Mutating a minibinder against a YbjN domain protein

The surface this binder covers is a patchwork. The target, a YbjN domain-containing protein from Katanobacteria, offers a helix bearing methionines and aspartates, a glycine-rich helix end, and a strand and loops with aromatic and polar side chains. The binder is a 67-residue helical minibinder. Every structure and outcome here is a computed prediction, untested by experiment.

Target sequence: MELSTTTPTLEQVKEFLTGYGWNFRDIESDDSKKAVITNYHLEDPTKDILISLHIEGEFLLVSTVDFLRSIPDSYSKQLILLNDKVKLVKLYAVSENEGALDIELGFELRNEAFNETTFYAFMDMLGMGIDVVAKAVEDEHIPHKTNFVTYS

Starting binder: MSLEISILLRRIRHVSRNIEDHTEELVEAAEDGDEEEAIKAAKKIIQLEKILKELRKQLGEAIKEEN

Modelled complex:
Amino acid sequence: MELSTTTPTLEQVKEFLTGYGWNFRDIESDDSKKAVITNYHLEDPTKDILISLHIEGEFLLVSTVDFLRSIPDSYSKQLILLNDKVKLVKLYAVSENEGALDIELGFELRNEAFNETTFYAFMDMLGMGIDVVAKAVEDEHIPHKTNFVTYS
Amino acid sequence: MSLEISILLRRIRHVSRNIEDHTEELVEAAEDGDEEEAIKAAKKIIQLEKILKELRKQLGEAIKEEN
């Protein structure tokens, strides 16, 4: 499948996820915002992390939904240092409320960088980043909550 | 430690679990007599098995190159 695209589309994201071997589903909200959701399988076979993929202007935005919630902001330096443990992806705050941070791991690809090879490389690093960061926050005893998708 | 091997192991884990999920979907569709859903699940399994075979081949090659 030959790519010649200058703007990311969700249809191309679905094609790439299919070739990557990952399941996905569409989310369509009443406010016309569309996204693709996929599951990242943790080593614990009973738990997944949701990954959201959506288009905003010329960017594909990929992020881990509810990955690290309610971290006290006194841990901000430790969180910044965790970025040394990941490649191509970033750990960032999506919200702050009363001294607590909600943190996600993700990346953006602008239209010129959006192709199958680059998407796979960033998804590979996102998966490694999830595993590394999840372990680091546990090892360093950083208070947090994670909304896993759970199975029995 | 080889980054390539680490990536391949993660990809294999994900594809293998997705095959298991679609196998469960296939069994459930067959039990319900839902032929259309059974065919959808089977097609996904076939595609994933091709990906898994290629990933396992790449993993074997990567291991040989390290030794």

The binder's first helix makes most of the contacts, with its second helix alongside. Each design mutates the incumbent, the best binder so far, and is compared with it.

Would H14N bind the target less well than the starting binder? No, it is predicted to bind better, and it becomes the incumbent. Like the histidine, the asparagine lies against the target's W22, Y40 and H41 and hydrogen bonds to the H41 backbone. Nearby, the binder's V15 reaches target G21, and its R11 trades a salt bridge with target D124 for a hydrogen bond to the Y20 backbone. The smaller side chain may let the helix settle more comfortably.

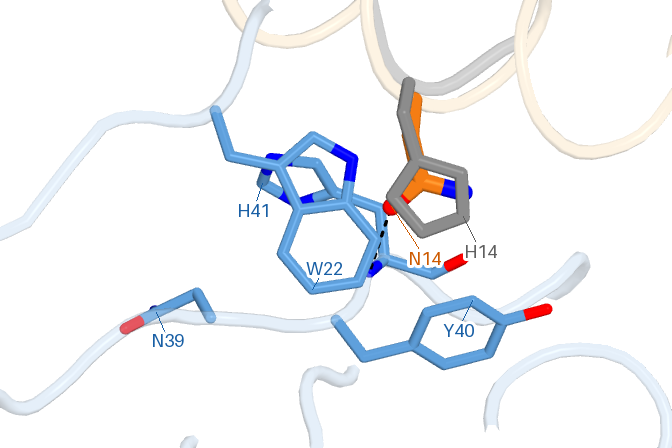
H14N beside target W22, Y40 and H41, with the old side chain in gray, the new one in orange and target residues in blue. These views use one predicted model apiece and draw its polar contacts as dashes; the description keeps to bonds found in a majority of the models.

Would passing over R10K with N14H mean missing a better binder? No, predicted binding declines. In the first helix, K10 keeps the salt bridge to target D131, but the binder's R13 loses its own and forms one with target E43. Restoring H14 undoes the earlier gain, which could explain the decline without any fault in the lysine.

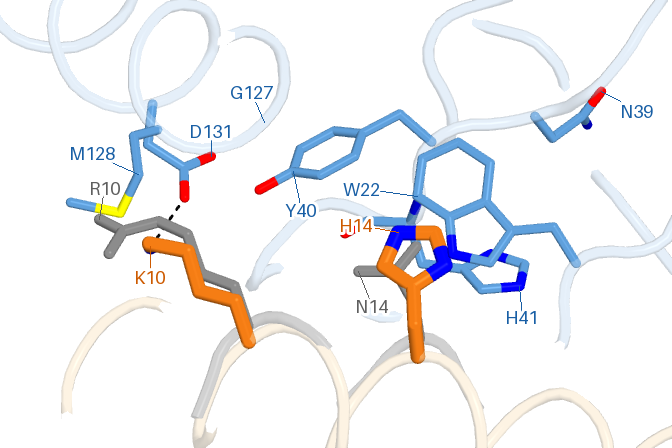
R10K and N14H with target W22, Y40, H41, M128 and D131.

Would L3M with I51Q strengthen the binder's grip? No, the modelled grip is far weaker. M3, at the start of the first helix, keeps the target's M125 and M128 and adds K87. On the second helix, Q51 replaces isoleucine's nonpolar contact with target G19 by hydrogen bonds to the T18 and G21 backbone, while the binder's R11 loses its bond to Y20. New hydrogen bonds may not repay the cost of shedding water, though either mutation could be responsible.

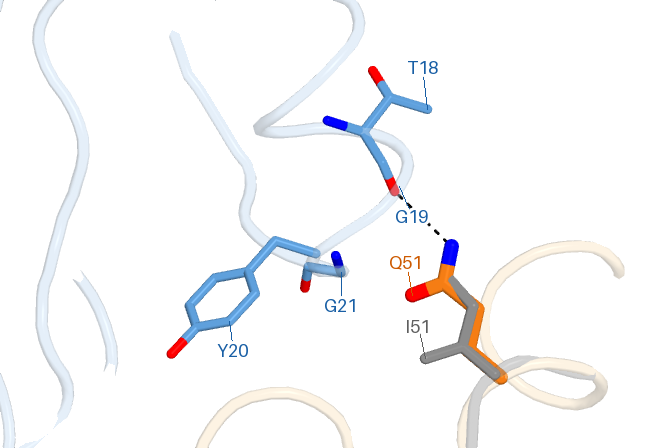
I51Q with target T18, G19, Y20 and G21.

How does R13M compare with the incumbent? It is predicted to underperform. The binder's R13 hydrogen bonds to target Y40 and the H41 backbone, touches L42 and E43, and forms a salt bridge with D131. Methionine merely rests against H41 and L42. This spot appears to need arginine's charged, hydrogen-bonding tip.

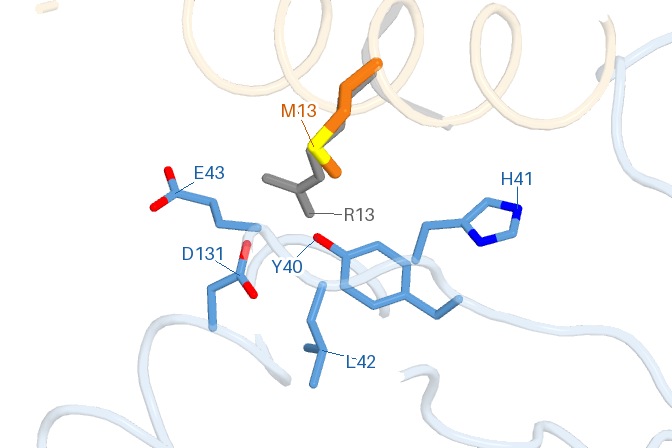
R13M with target Y40, H41, L42, E43 and D131.

Is it true that R17H with L48K leaves binding unaffected? No, predicted binding rises, and this pair joins H14N in the incumbent. H17, in the first helix, keeps arginine's contacts with target H41 and P45 and adds a hydrogen bond to H41. K48, in the second, still lies against target G21, while its amine bonds to N23 as leucine could not. Both add a polar partner without giving up contact, so the credit cannot be divided.

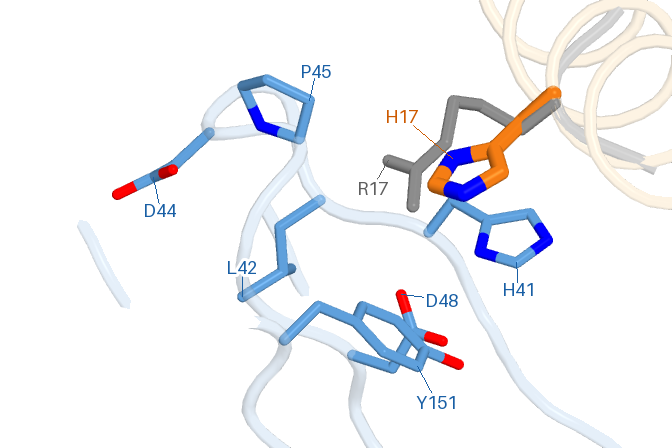
R17H with target H41, L42 and P45.

Is binding preserved, improved or reduced by N18Q with D21P? The prediction is reduced binding. The binder's N18 hydrogen bonds to the target's G21 backbone, N23 and H41. The longer glutamine shifts that network toward N23 and the N39 backbone and leans on W22 and H41. Binder position 21 only grazes the target either way, but proline lacks the backbone NH that a helix relies on. Either the rearranged bonds or a strained helix could explain the loss.

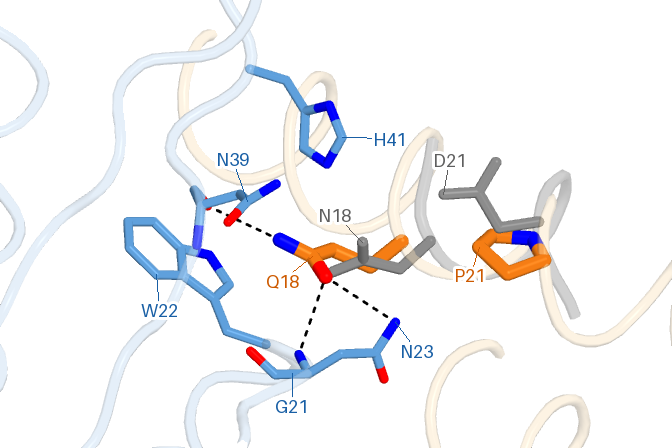
N18Q and D21P with target G21, W22, N23, N39 and H41.

Would R10M bind less well than the incumbent? No, it is expected to bind about as well, and the incumbent stays. Methionine gives up arginine's contact with target M128 and its salt bridge to D131, lying instead against Y40, D124 and G127. The binder's S6 and I7 take over contact with M128. Nonpolar contact from a long side chain apparently compensates for the missing charge.

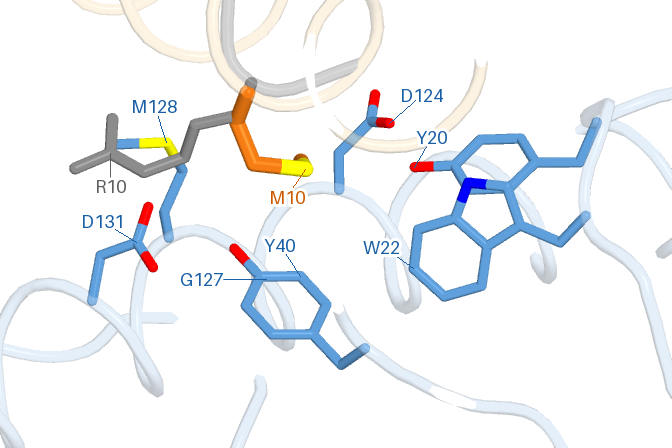
R10M with target Y40, D124, G127, M128 and D131.

Would skipping L3V with Q47E cost us a better binder? No, the pair lowers predicted binding. The binder's L3 nestles against target M125 and M128, whereas the shorter valine only brushes M128. On the second helix, Q47 has a faint contact with target T18, and glutamate makes no lasting contact. Lost hydrophobic contact at position 3 is a plausible cause, but it is not tested alone.

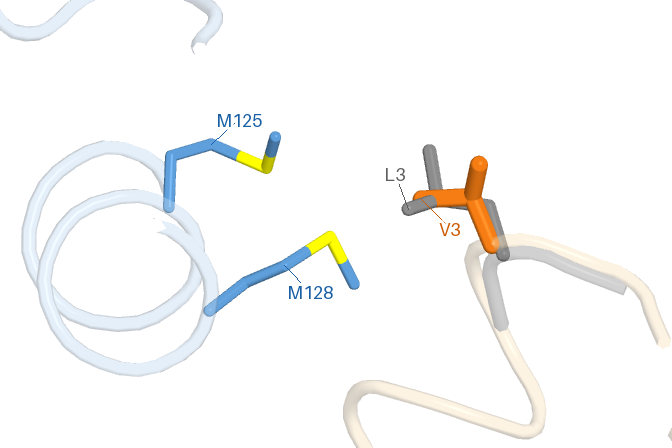
L3V with target M125 and M128.

Would N14D tighten the binder's hold? No, predicted binding is far weaker, and the binder cannot be placed reliably on the target. Aspartate is nearly asparagine's shape, but it carries a negative charge and its side chain cannot donate a hydrogen bond. That probably suits neither the aromatic surroundings of target W22 and Y40 nor the bond to the H41 backbone.

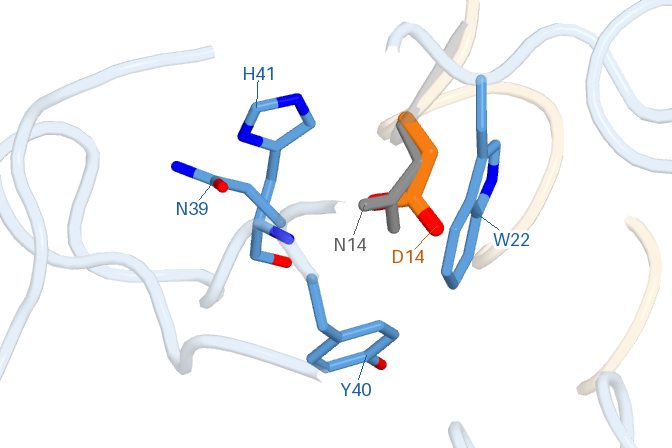
N14D with target W22, N39, Y40 and H41.

How does D21N with I51F measure up against the incumbent? It is predicted to fall far short. Binder position 21 skims target H41 before and after. F51 keeps contact with target G19 and extends to G21, but the binder's R11 loses its bond to the Y20 backbone, as it did in the design with I51Q. Position 51 may need a close fit to this helix end, although D21N cannot be ruled out.

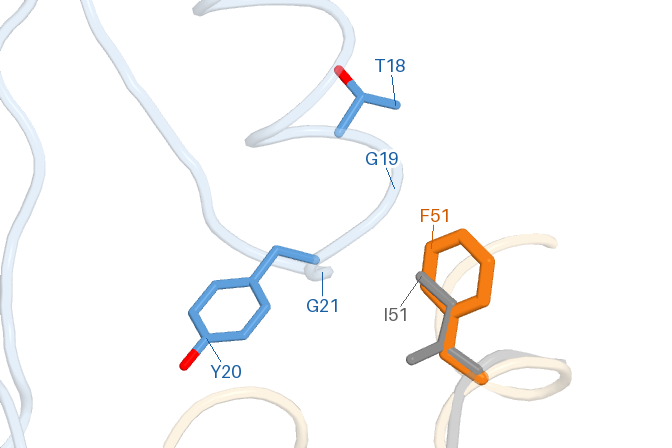
I51F with target T18, G19, Y20 and G21.

Is binding indifferent to R10T? No, it drops steeply in the prediction. Threonine touches only target Y40, giving up M128 and the D131 salt bridge, and new contacts from the binder's S6 and I7 to the target's methionines do not rescue it. Since methionine was tolerated here, lost charge alone is an unlikely explanation. Threonine is probably too short, and its branched shape is also less suited to a helix.

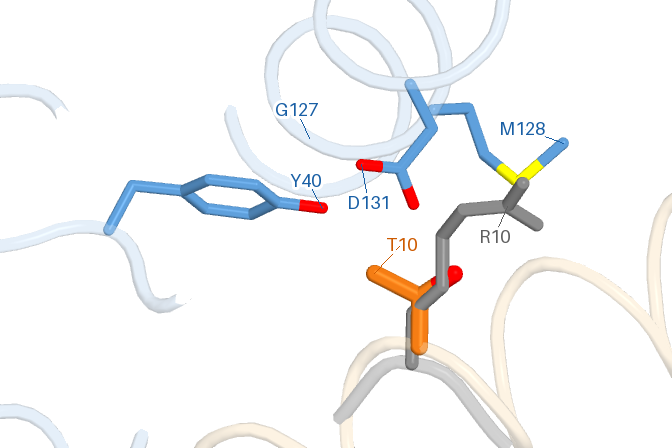
R10T with target Y40, G127, M128 and D131.

Does S6A with I51W preserve, improve or reduce binding? Predicted binding is greatly reduced, with no dependable arrangement of the complex. In the incumbent, S6 hardly reaches target M128 and I51 sits against target G19. Glycine lets a partner come close to the backbone, so a bulky tryptophan might prop the two proteins apart. That is an inference, with no new contacts to inspect and S6A also present.

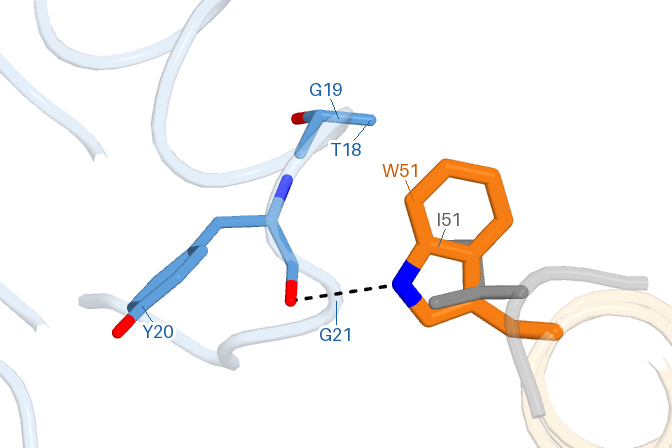
I51W with target T18, G19, Y20 and G21.

Would N14W with V15D bind less well than the incumbent? Yes, far less well by prediction, and where the binder sits becomes uncertain. Tryptophan brings a large ring to the site asparagine occupies among target W22, Y40 and H41. Aspartate puts a charge where valine met target G21. Crowding or a buried charge could each be enough.

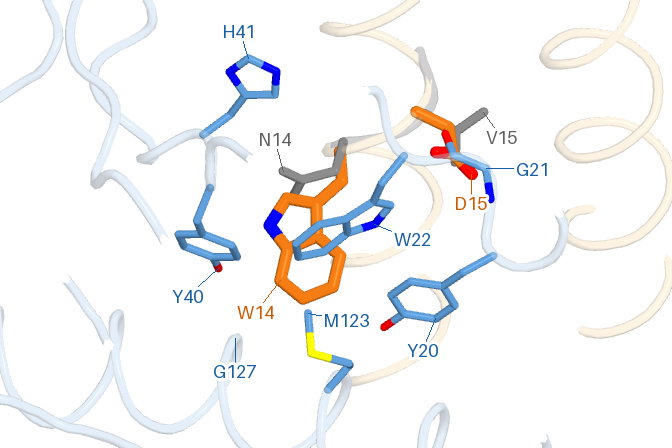
N14W and V15D with target Y20, G21, W22, Y40 and H41.

Would leaving out N14V with N18K overlook a better binder? No, computed binding falls sharply, and no trustworthy complex emerges. Valine's side chain cannot hydrogen bond to the target's H41 backbone, and lysine is a long, charged substitute for the amide linking target G21, N23 and H41. Removing both asparagines probably strips the middle of the helix of its polar anchoring.

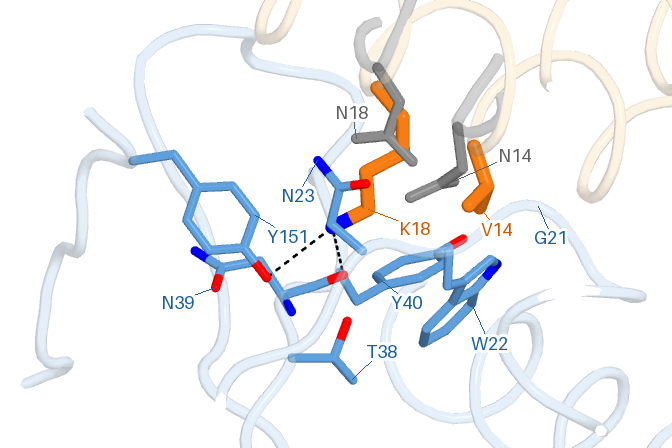
N14V and N18K with target G21, W22, N23, N39 and Y40.

Would H22N with Q47N strengthen the grip? Yes, predicted binding strengthens, and both mutations enter the incumbent. The binder's N22 keeps histidine's hydrogen bond to target N23. N47 turns glutamine's glancing contact with target T18 into a hydrogen bond to its backbone. The binder's K48 also gains contact with target W22, while its N18 gives up a bond to N23. The new bond at position 47 is an attractive explanation, but neither mutation is tested alone.

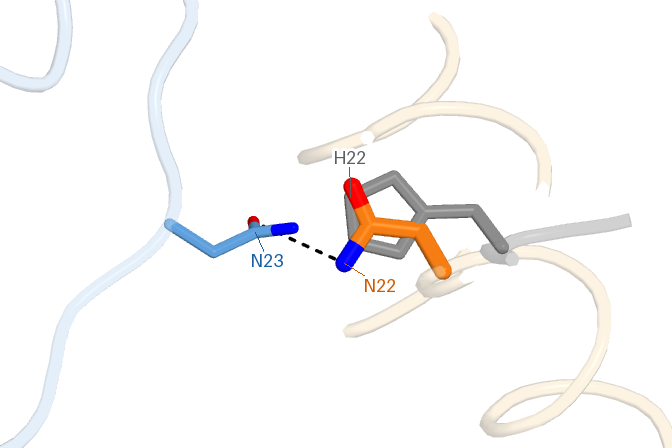
H22N with target N23.

How does N14K fare against the incumbent? It is predicted to do far worse. Lysine keeps contact with target W22 but loses Y40, H41 and the backbone hydrogen bond. The neighbouring binder residue R13 also lets go of the target's H41 backbone, L42 and E43. A long, charged side chain here seems to disturb the whole local fit.

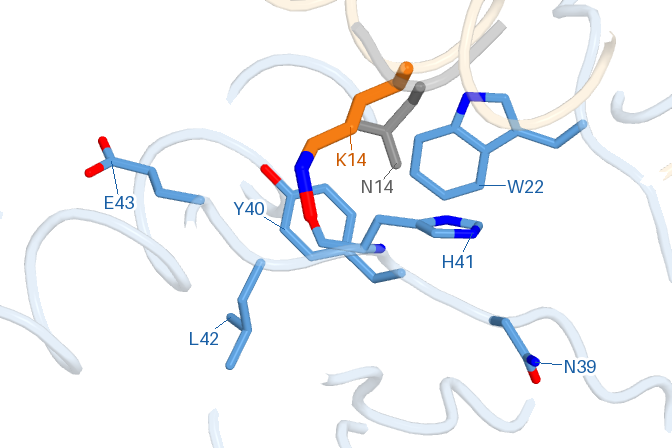
N14K with target W22, Y40, H41, L42 and E43.

The best design carries H14N, R17H, H22N, Q47N and L48K. It is predicted to bind far better than the starting binder, with a confidently modelled interface.

Final binder: MSLEISILLRRIRNVSHNIEDNTEELVEAAEDGDEEEAIKAAKKIINKEKILKELRKQLGEAIKEEN

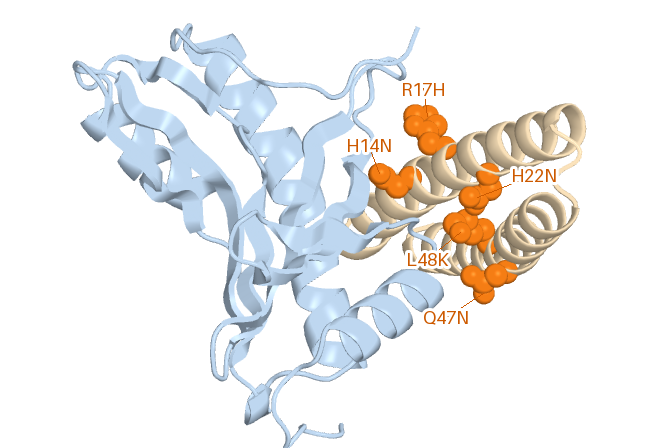
The whole final complex, with the target in pale blue, the binder in pale orange and the side chains that differ from the start as orange spheres.

The predictions favor a small, neutral hydrogen-bond donor at binder position 14, against target W22, Y40 and H41. Asparagine does better than histidine, and either charge does badly. Next door, they favor arginine at 13, linking target Y40, H41 and D131. Position 10 appears to need length more than charge, with arginine or methionine preferred to threonine.

Around that core, the favored binder has H17 against target H41 and P45, N18 bonding to G21 and H41, N22 and K48 bonding to N23, and N47 bonding to the T18 backbone. It keeps nonpolar L3 on the target's methionines and V15 and I51 on its glycines. These preferences are less certain, since they all come from paired mutations. With that caveat, the predictions argue against shortening position 3, charging position 15, lengthening position 18, putting proline in the first helix, or replacing I51 with a polar or aromatic side chain.